Q: Which surface of this DNA-binding protein, from an unclassified Candidatus Micrarchaeota, does the nanobody cover? The sequences are these, and the target's may be just one domain of the protein.
Target: MGDEEEAQAERQKKLHAYLARMNENAAEEEKKKQLLAKLVDEKAFDRLMNVRIGHDELYNGVISLLVRLANAGQIKGKLNEEQVVKLLSTLTEREVPKIQFKRK
Starting nanobody: QVKLEESGGGLVQAGGSLRLSCAASGSTSRFVLMGWFRQAPGKEREFVADILLAIGTTYYADSVKGRFTIYRDNYKNTVYLQMNSLKPEDTAVYYCNAWAVKGGEDYWGQGTQVTVSS

A model of the two together, with the target as the first chain:
Amino acid sequence: MGDEEEAQAERQKKLHAYLARMNENAAEEEKKKQLLAKLVDEKAFDRLMNVRIGHDELYNGVISLLVRLANAGQIKGKLNEEQVVKLLSTLTEREVPKIQFKRK
Amino acid sequence: QVKLEESGGGLVQAGGSLRLSCAASGSTSRFVLMGWFRQAPGKEREFVADILLAIGTTYYADSVKGRFTIYRDNYKNTVYLQMNSLKPEDTAVYYCNAWAVKGGEDYWGQGTQVTVSS
């Protein structure tokens, strides 16, 4: 009896912690979306939502880059889709290939 | 460790030219942006120029557009700032900056003095 009640209480505590974590993650994602809405136009925003689905690290990387450019005052107005695609490409181009080291 | 080393500063007459260089060493493969900021006496540090190292896209402050050109070497660990048609208002300490996307970290050089005499 006591052991089963303790096990059930522990399962509920873990469920509550999980739900709280989910709510924190949702709030963080909403802040990211609000930030993006200020920095990019609607087509660029939609492109980034698609990137988010399959490439979470790239999504977060381009947000960091956008913030960096905005904080330095380098962004004037909202970026369009073409400009965001260029930023995405620079992040994918920086990977260091293991076997691409050439004699130069 | 990451080290940014500026060179090329000095005294030049108005209308003249200087080329600044910034060589990055250490764990530099993480850098996405490199560029220049400057700080004149009594003023806040301000953006001058940046370049996206992988693709070469450049950004300039309005005050230097058309006069300054930023470019990178083939290994993308050295950037240059060609400064033409220099004005006394360009007098400042110029700082090399590099930015890494992972961690969102800015790296700074020690600065190089540029003085433009009238």

A: A mostly greasy helical surface with charged and polar residues around it. The target's Leu65, Leu69 and Leu91 form the oily part, Arg68 supplies a positive charge in their midst, and Gln74, Lys76, Lys86 and Thr90 lie further out. All of this, poses and binding outcomes alike, is computed from predicted interfaces and has not been measured.

Q: What does the starting nanobody place there?

A: Numbering runs straight along each chain. From CDR1, the binder's Val32 and Leu33 meet the leucines. From CDR2, Asp50 forms a salt bridge with the target's Arg68 and a hydrogen bond with Gln74, while Leu52, Ile55 and Tyr59 add contacts around it. From CDR3, Trp99 covers Ser64, Leu65 and Arg68, Val101 touches Gly61 and Leu91, and Asp106 forms another salt bridge with Arg68. Each variant is compared with the baseline, meaning the best design so far.

Q: Take A54K with G104A. Ala54, in CDR2, only grazes the target's Thr90 and Glu93, and Gly104, in CDR3, has no steady contact. What happens?

A: Predicted affinity rises, and both replacements join the baseline. Lys54 now rests against Thr90, probably because its longer side chain has more to offer than alanine's methyl. Ala104 still has no steady contact. As the replacements come together, neither can claim the gain.

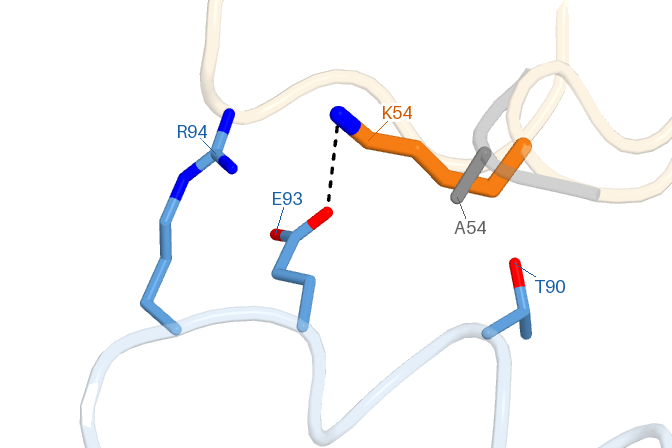
Close-up of A54K near the target's Thr90, Glu93 and Arg94, with the old side chain gray, the new one orange and the target blue. The close-ups each come from a single predicted structure, whose polar contacts are dashed; some don't hold up in repeat predictions, and the text doesn't count them.

Q: Next, L33G. Leu33 is the CDR1 residue lying against Leu65, Arg68 and Leu69 of the target.

A: This variant scores far below the baseline, which stays as it is. The model no longer settles on a trustworthy complex, so there are no new contacts to read. Glycine has no side chain, so the likely loss is the greasy contact with the leucines.

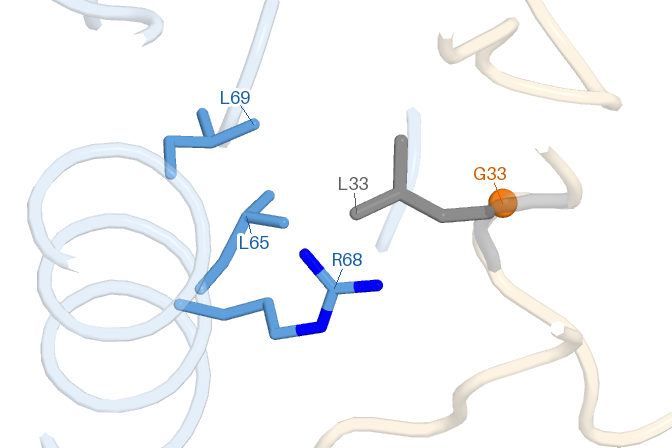
Close-up of L33G, laid onto the baseline's pose, with the target's Leu65, Arg68 and Leu69.

Q: And I55N? Ile55 sits in CDR2, against the target's Lys86 and Thr90.

A: The replacement is predicted to weaken binding, and it is not kept. Asn55 makes only slight contact with the same target residues. A polar amide probably replaces isoleucine's oily surface poorly here.

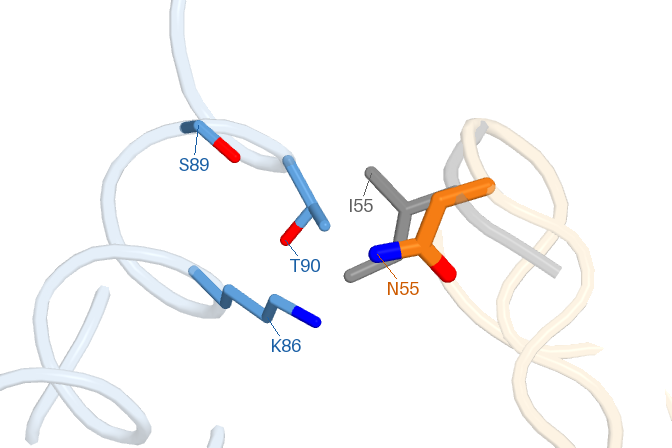
Close-up of I55N beside the target's Lys86, Ser89 and Thr90.

Q: Consider Y59H, also in CDR2. Tyr59 touches the target's Leu69 and Gln74, and histidine keeps a ring.

A: It is predicted to destabilize the complex severely, so Tyr59 stays. No reliable placement remains from which to read His59's contacts. Histidine's ring is smaller and more polar, which may suit the neighbourhood of Leu69 less well.

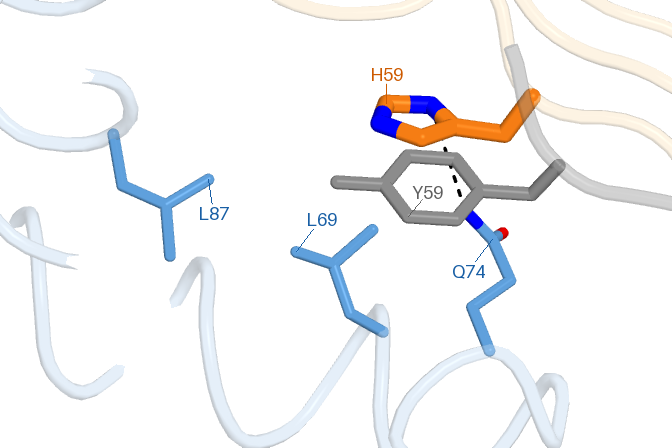
Close-up of Y59H with the target's Leu69, Gln74 and Leu87.

Q: What about W99V? Trp99, in CDR3, spreads over the target's Ser64, Leu65 and Arg68.

A: Predicted affinity falls sharply, and the baseline keeps its tryptophan. The modelled complex is too uncertain to show what Val99 touches. Valine is greasy but much smaller and not aromatic, so it probably cannot cover the same area.

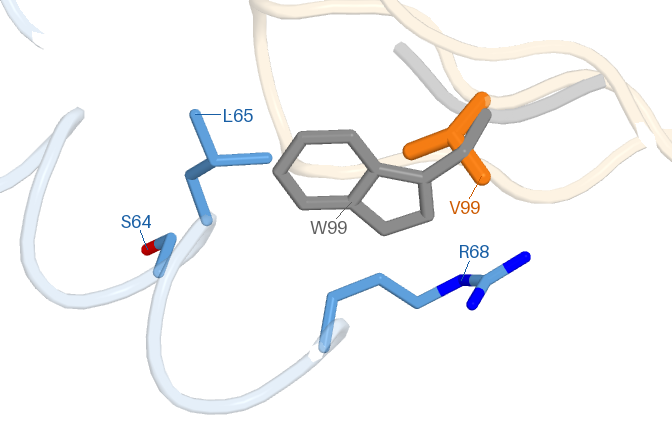
Close-up of W99V, laid onto the baseline's pose, with the target's Ser64, Leu65 and Arg68.

Q: Now I55S and W99L together. One alters the CDR2 contact with Lys86 and Thr90, the other the CDR3 contact with Ser64, Leu65 and Arg68.

A: The pair scores far below the baseline and is dropped. Neither new residue has a dependable position in the model. Both side chains shrink, and serine is polar as well, so lost greasy contact is a fair inference, but the damage cannot be divided between them.

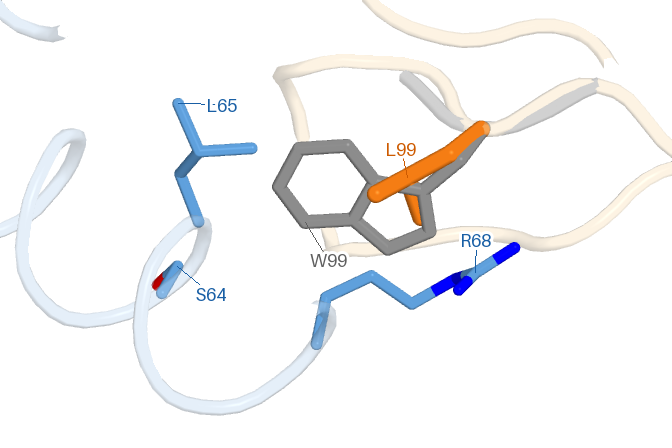
Close-up of W99L, laid onto the baseline's pose, with the target's Ser64, Leu65 and Arg68.

Q: V101I is a gentler change. Val101, in CDR3, touches the target's Gly61 and Leu91, and isoleucine is just slightly larger.

A: Binding is predicted to weaken, so valine remains. Ile101 meets the same Gly61 and Leu91, and the contacts therefore do not explain the drop.

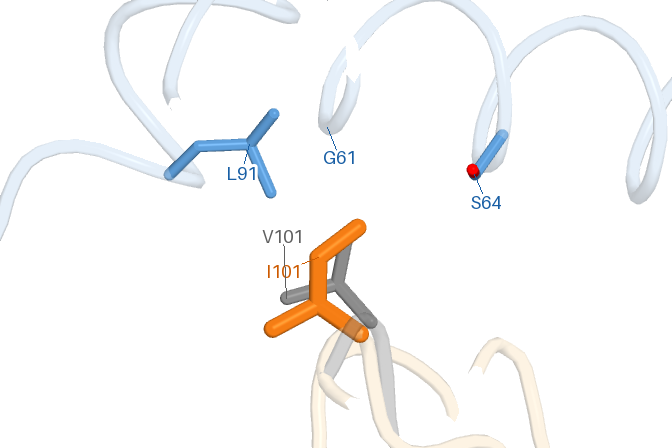
Close-up of V101I with the target's Gly61, Ser64 and Leu91.

Q: Then V32N with W99Y. Val32, in CDR1, lies against the target's Leu65 and Leu91, and Trp99 holds its place over Ser64, Leu65 and Arg68.

A: The double variant is predicted to destabilize the complex by a wide margin, and the baseline does not change. With the pose in doubt, neither residue's new contacts can be read. Asparagine puts a polar group where valine faced leucines, and tyrosine is smaller than tryptophan. Either could contribute, and nothing here separates them.

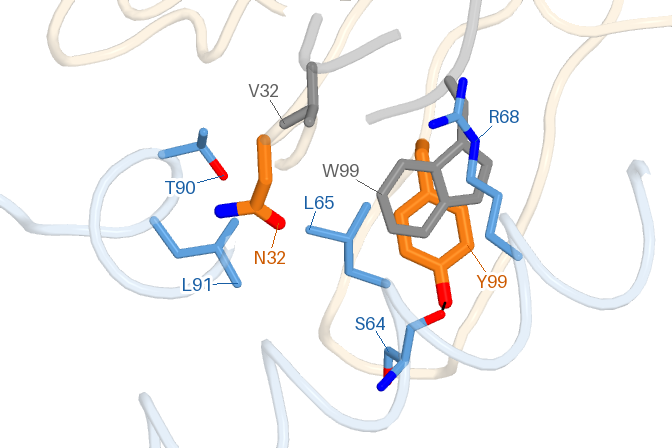
Close-up of V32N and W99Y with the target's Ser64, Leu65, Arg68, Thr90 and Leu91.

Q: D106Y changes a charge. Asp106, in CDR3, forms a salt bridge with the target's Arg68.

A: Predicted affinity drops a long way, and Asp106 is retained. The model gives Tyr106 no dependable placement. Tyrosine carries no negative charge to pair with Arg68, which is the likeliest reason.

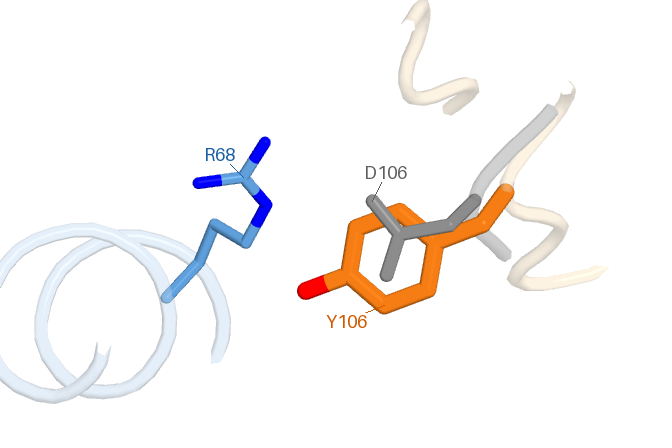
Close-up of D106Y, laid onto the baseline's pose, with the target's Arg68.

Q: Back to position 59 with Y59F. The tyrosine touches Leu69 and Gln74, and phenylalanine differs only by lacking the hydroxyl.

A: This variant scores above the baseline, and Phe59 is carried forward. It touches the same Leu69 and Gln74, so the contacts alone do not account for the gain. A less polar ring may simply be more at home beside Leu69.

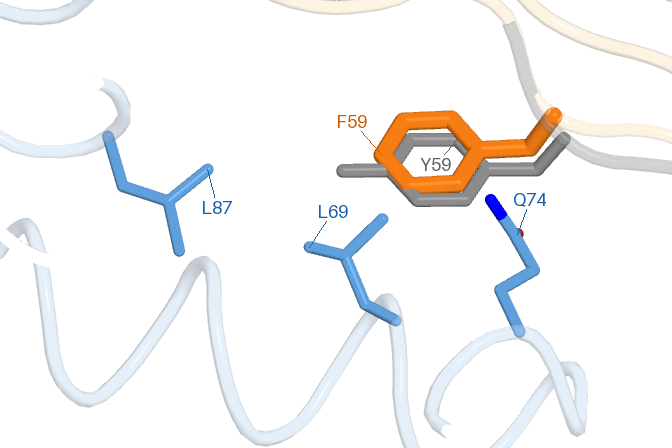
Close-up of Y59F with the target's Leu69, Gln74 and Leu87.

Q: Try L52I with W99F. Leu52, in CDR2, contacts the target's Leu65 and Thr90, and Trp99 still covers Ser64, Leu65 and Arg68.

A: Together they are predicted to weaken binding greatly, and neither is adopted. The complex is no longer modelled with confidence. Phenylalanine stays aromatic but is smaller than tryptophan, while isoleucine has leucine's size in a different shape. Which replacement does the harm is unknown.

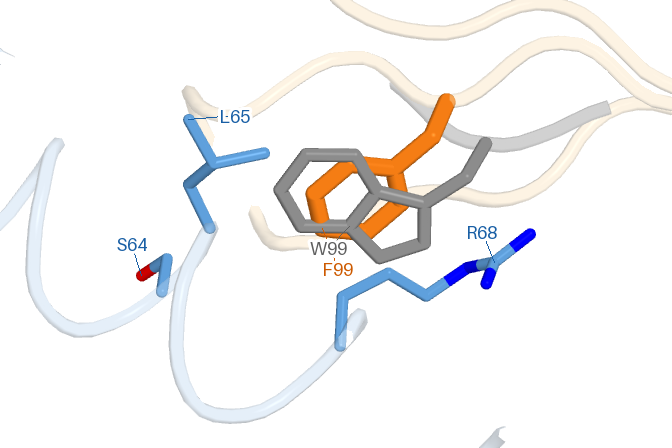
Close-up of W99F with the target's Ser64, Leu65 and Arg68.

Q: I55Y goes the other way in size. Ile55 rests on the target's Lys86 and Thr90, and tyrosine brings a large ring and a hydroxyl.

A: The variant scores far below the baseline, and Ile55 stays. Yet Tyr55 touches Lys86, Ser89 and Thr90 and adds a hydrogen bond to Ser89. The modelled contacts look richer, so they do not explain the fall.

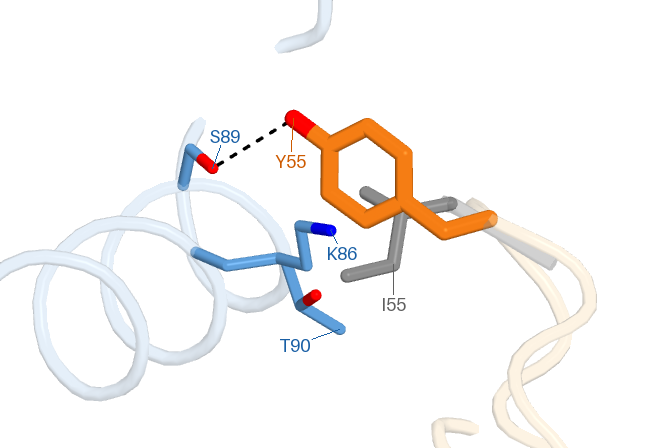
Close-up of I55Y with the target's Lys86, Ser89 and Thr90.

Q: And L33V with L52R? Leu33 meets the target's Leu65, Arg68 and Leu69, and Leu52 meets Leu65 and Thr90.

A: Predicted affinity falls steeply, and both leucines remain. Neither new side chain can be placed with any assurance. Arginine brings a positive charge to a greasy spot not far from the target's own Arg68, a plausible problem, but the smaller valine may matter too.

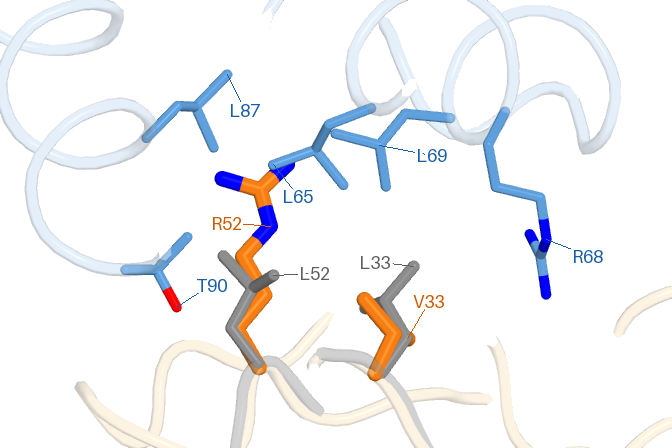
Close-up of L33V and L52R, laid onto the baseline's pose, with the target's Leu65, Arg68, Leu69, Leu87 and Thr90.

Q: K54R keeps the positive charge. In the baseline, Lys54's side chain hydrogen-bonds to the backbone of the target's Ser89 and Thr92 and rests on Thr90.

A: It is predicted to destabilize the complex, so lysine holds the position. Arg54 lies against Thr90, Glu93 and Arg94 but loses those hydrogen bonds. Being near the target's Arg94, a like charge, may also cost something.

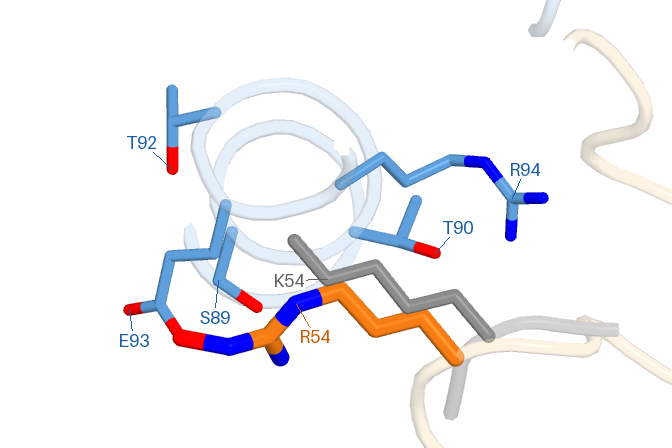
Close-up of K54R with the target's Ser89, Thr90, Thr92, Glu93 and Arg94.

Q: W99E comes with V101N, both in CDR3. Trp99 covers Ser64, Leu65 and Arg68, and Val101 touches Gly61 and Leu91.

A: The pair scores far below the baseline and goes no further. The predicted complex is too unsure to yield contacts. Glutamate could in principle attract Arg68, but both replacements trade greasy surface for polar or charged groups, which probably suits the leucines badly. Their shares cannot be told apart.

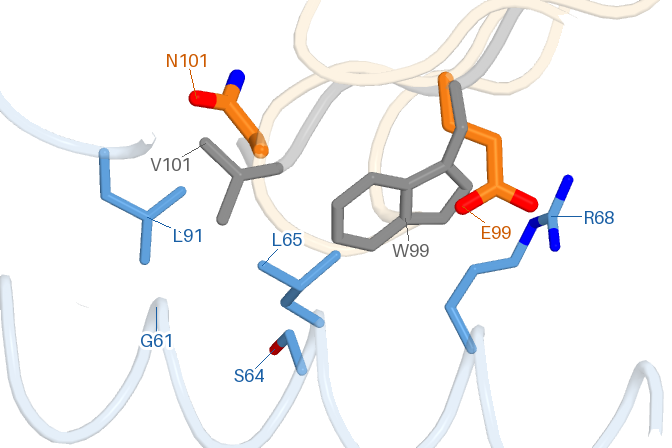
Close-up of W99E and V101N, laid onto the baseline's pose, with the target's Gly61, Ser64, Leu65, Arg68 and Leu91.

Q: K54T shortens the side chain instead. Lys54 still has its hydrogen bonds to the backbone of Ser89 and Thr92, and its contact with Thr90.

A: Binding is predicted to weaken, and Lys54 stays. Thr54 keeps the contact with Thr90 but not the hydrogen bonds, presumably because it is too short to reach.

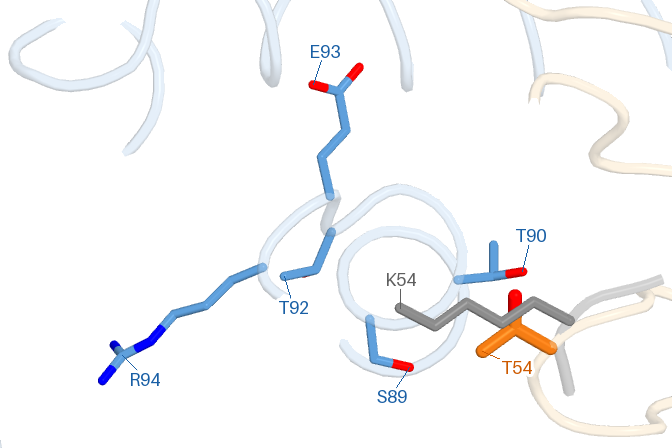
Close-up of K54T with the target's Ser89, Thr90, Thr92, Glu93 and Arg94.

Q: D50W removes a charge from CDR2. Asp50 has a salt bridge with the target's Arg68, and it both hydrogen-bonds to and touches Gln74.

A: The replacement is predicted to strengthen binding, and Trp50 enters the baseline. It lies across Arg68, Leu69 and Ala72, and the backbone of the binder's Tyr60 gains a hydrogen bond to Gln74. In exchange, the Asp50 salt bridge goes, Leu33 loses touch with Arg68, and Asn97 loses its hydrogen bond there. A broad aromatic surface probably repays those losses, with Asp106 still paired to Arg68.

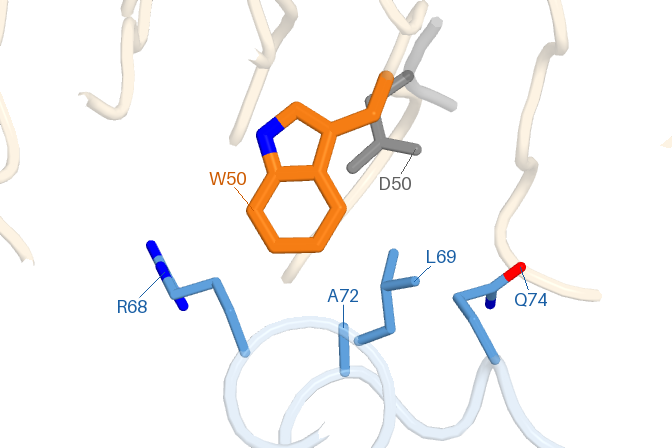
Close-up of D50W with the target's Arg68, Leu69, Ala72 and Gln74.

Q: Consider V32I. Val32, in CDR1, touches the target's Leu65 and Leu91, and isoleucine is slightly bulkier.

A: Predicted affinity is essentially unchanged, so the baseline keeps valine. Ile32 touches Leu91 but no longer Leu65. The extra bulk seems to bring no net benefit.

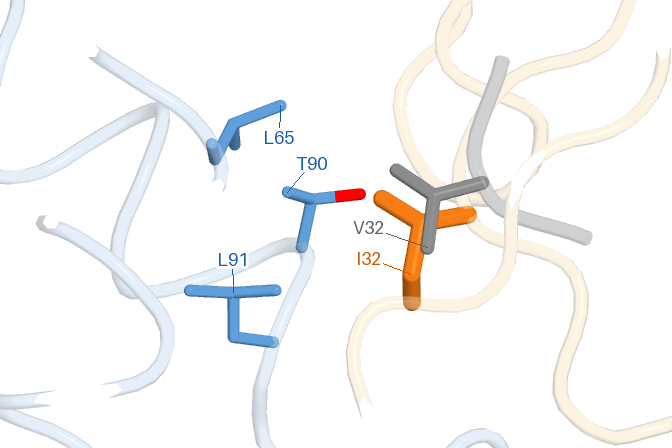
Close-up of V32I with the target's Leu65, Thr90 and Leu91.

Q: Which design stands as the best overall?

A: The one carrying D50W, A54K, Y59F and G104A. It scores far above the starting nanobody, and its predicted interface is confident, though whether it binds in reality is unknown.
Final nanobody: QVKLEESGGGLVQAGGSLRLSCAASGSTSRFVLMGWFRQAPGKEREFVAWILLKIGTTFYADSVKGRFTIYRDNYKNTVYLQMNSLKPEDTAVYYCNAWAVKGAEDYWGQGTQVTVSS

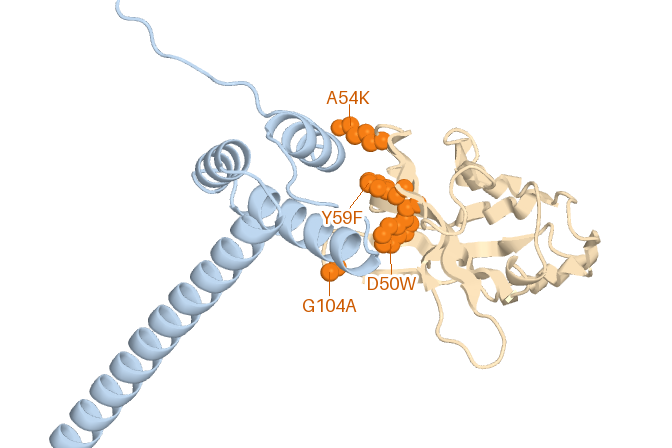
The whole final complex, with the target pale blue, the binder pale orange and the side chains that differ from the start shown as orange spheres.

Q: So what does this target want from a binder?

A: The predictions favor greasy side chains over the target's leucines, with a few well-placed polar partners. At position 99 they favor tryptophan: valine alone fares far worse, while leucine, tyrosine, phenylalanine and glutamate fail only alongside other replacements. Position 33 favors leucine over glycine, with valine unresolved. Leucine at 52 is the safe choice, though its alternatives are never tested alone.

Around the edge, position 50 favors a broad aromatic over an acid, and position 59 favors phenylalanine over tyrosine, with histidine a poor choice. Position 55 favors isoleucine. Asparagine is worse and tyrosine much worse despite its added hydrogen bond, a reminder that more contacts need not mean a better prediction. Valine suits 101 better than isoleucine does, while at 32 the two are about equal.

For the polar partners, an acid at 106 to pair with the target's Arg68 is favored over tyrosine. At 54, lysine is favored over arginine and threonine, which both lose the hydrogen bonds to the target's backbone. Its advantage over the original alanine is less certain, because G104A arrives with it. What to avoid, then, is shrinking the side chains over the leucines, removing the acid at 106, or assuming that a similar residue will do the same job.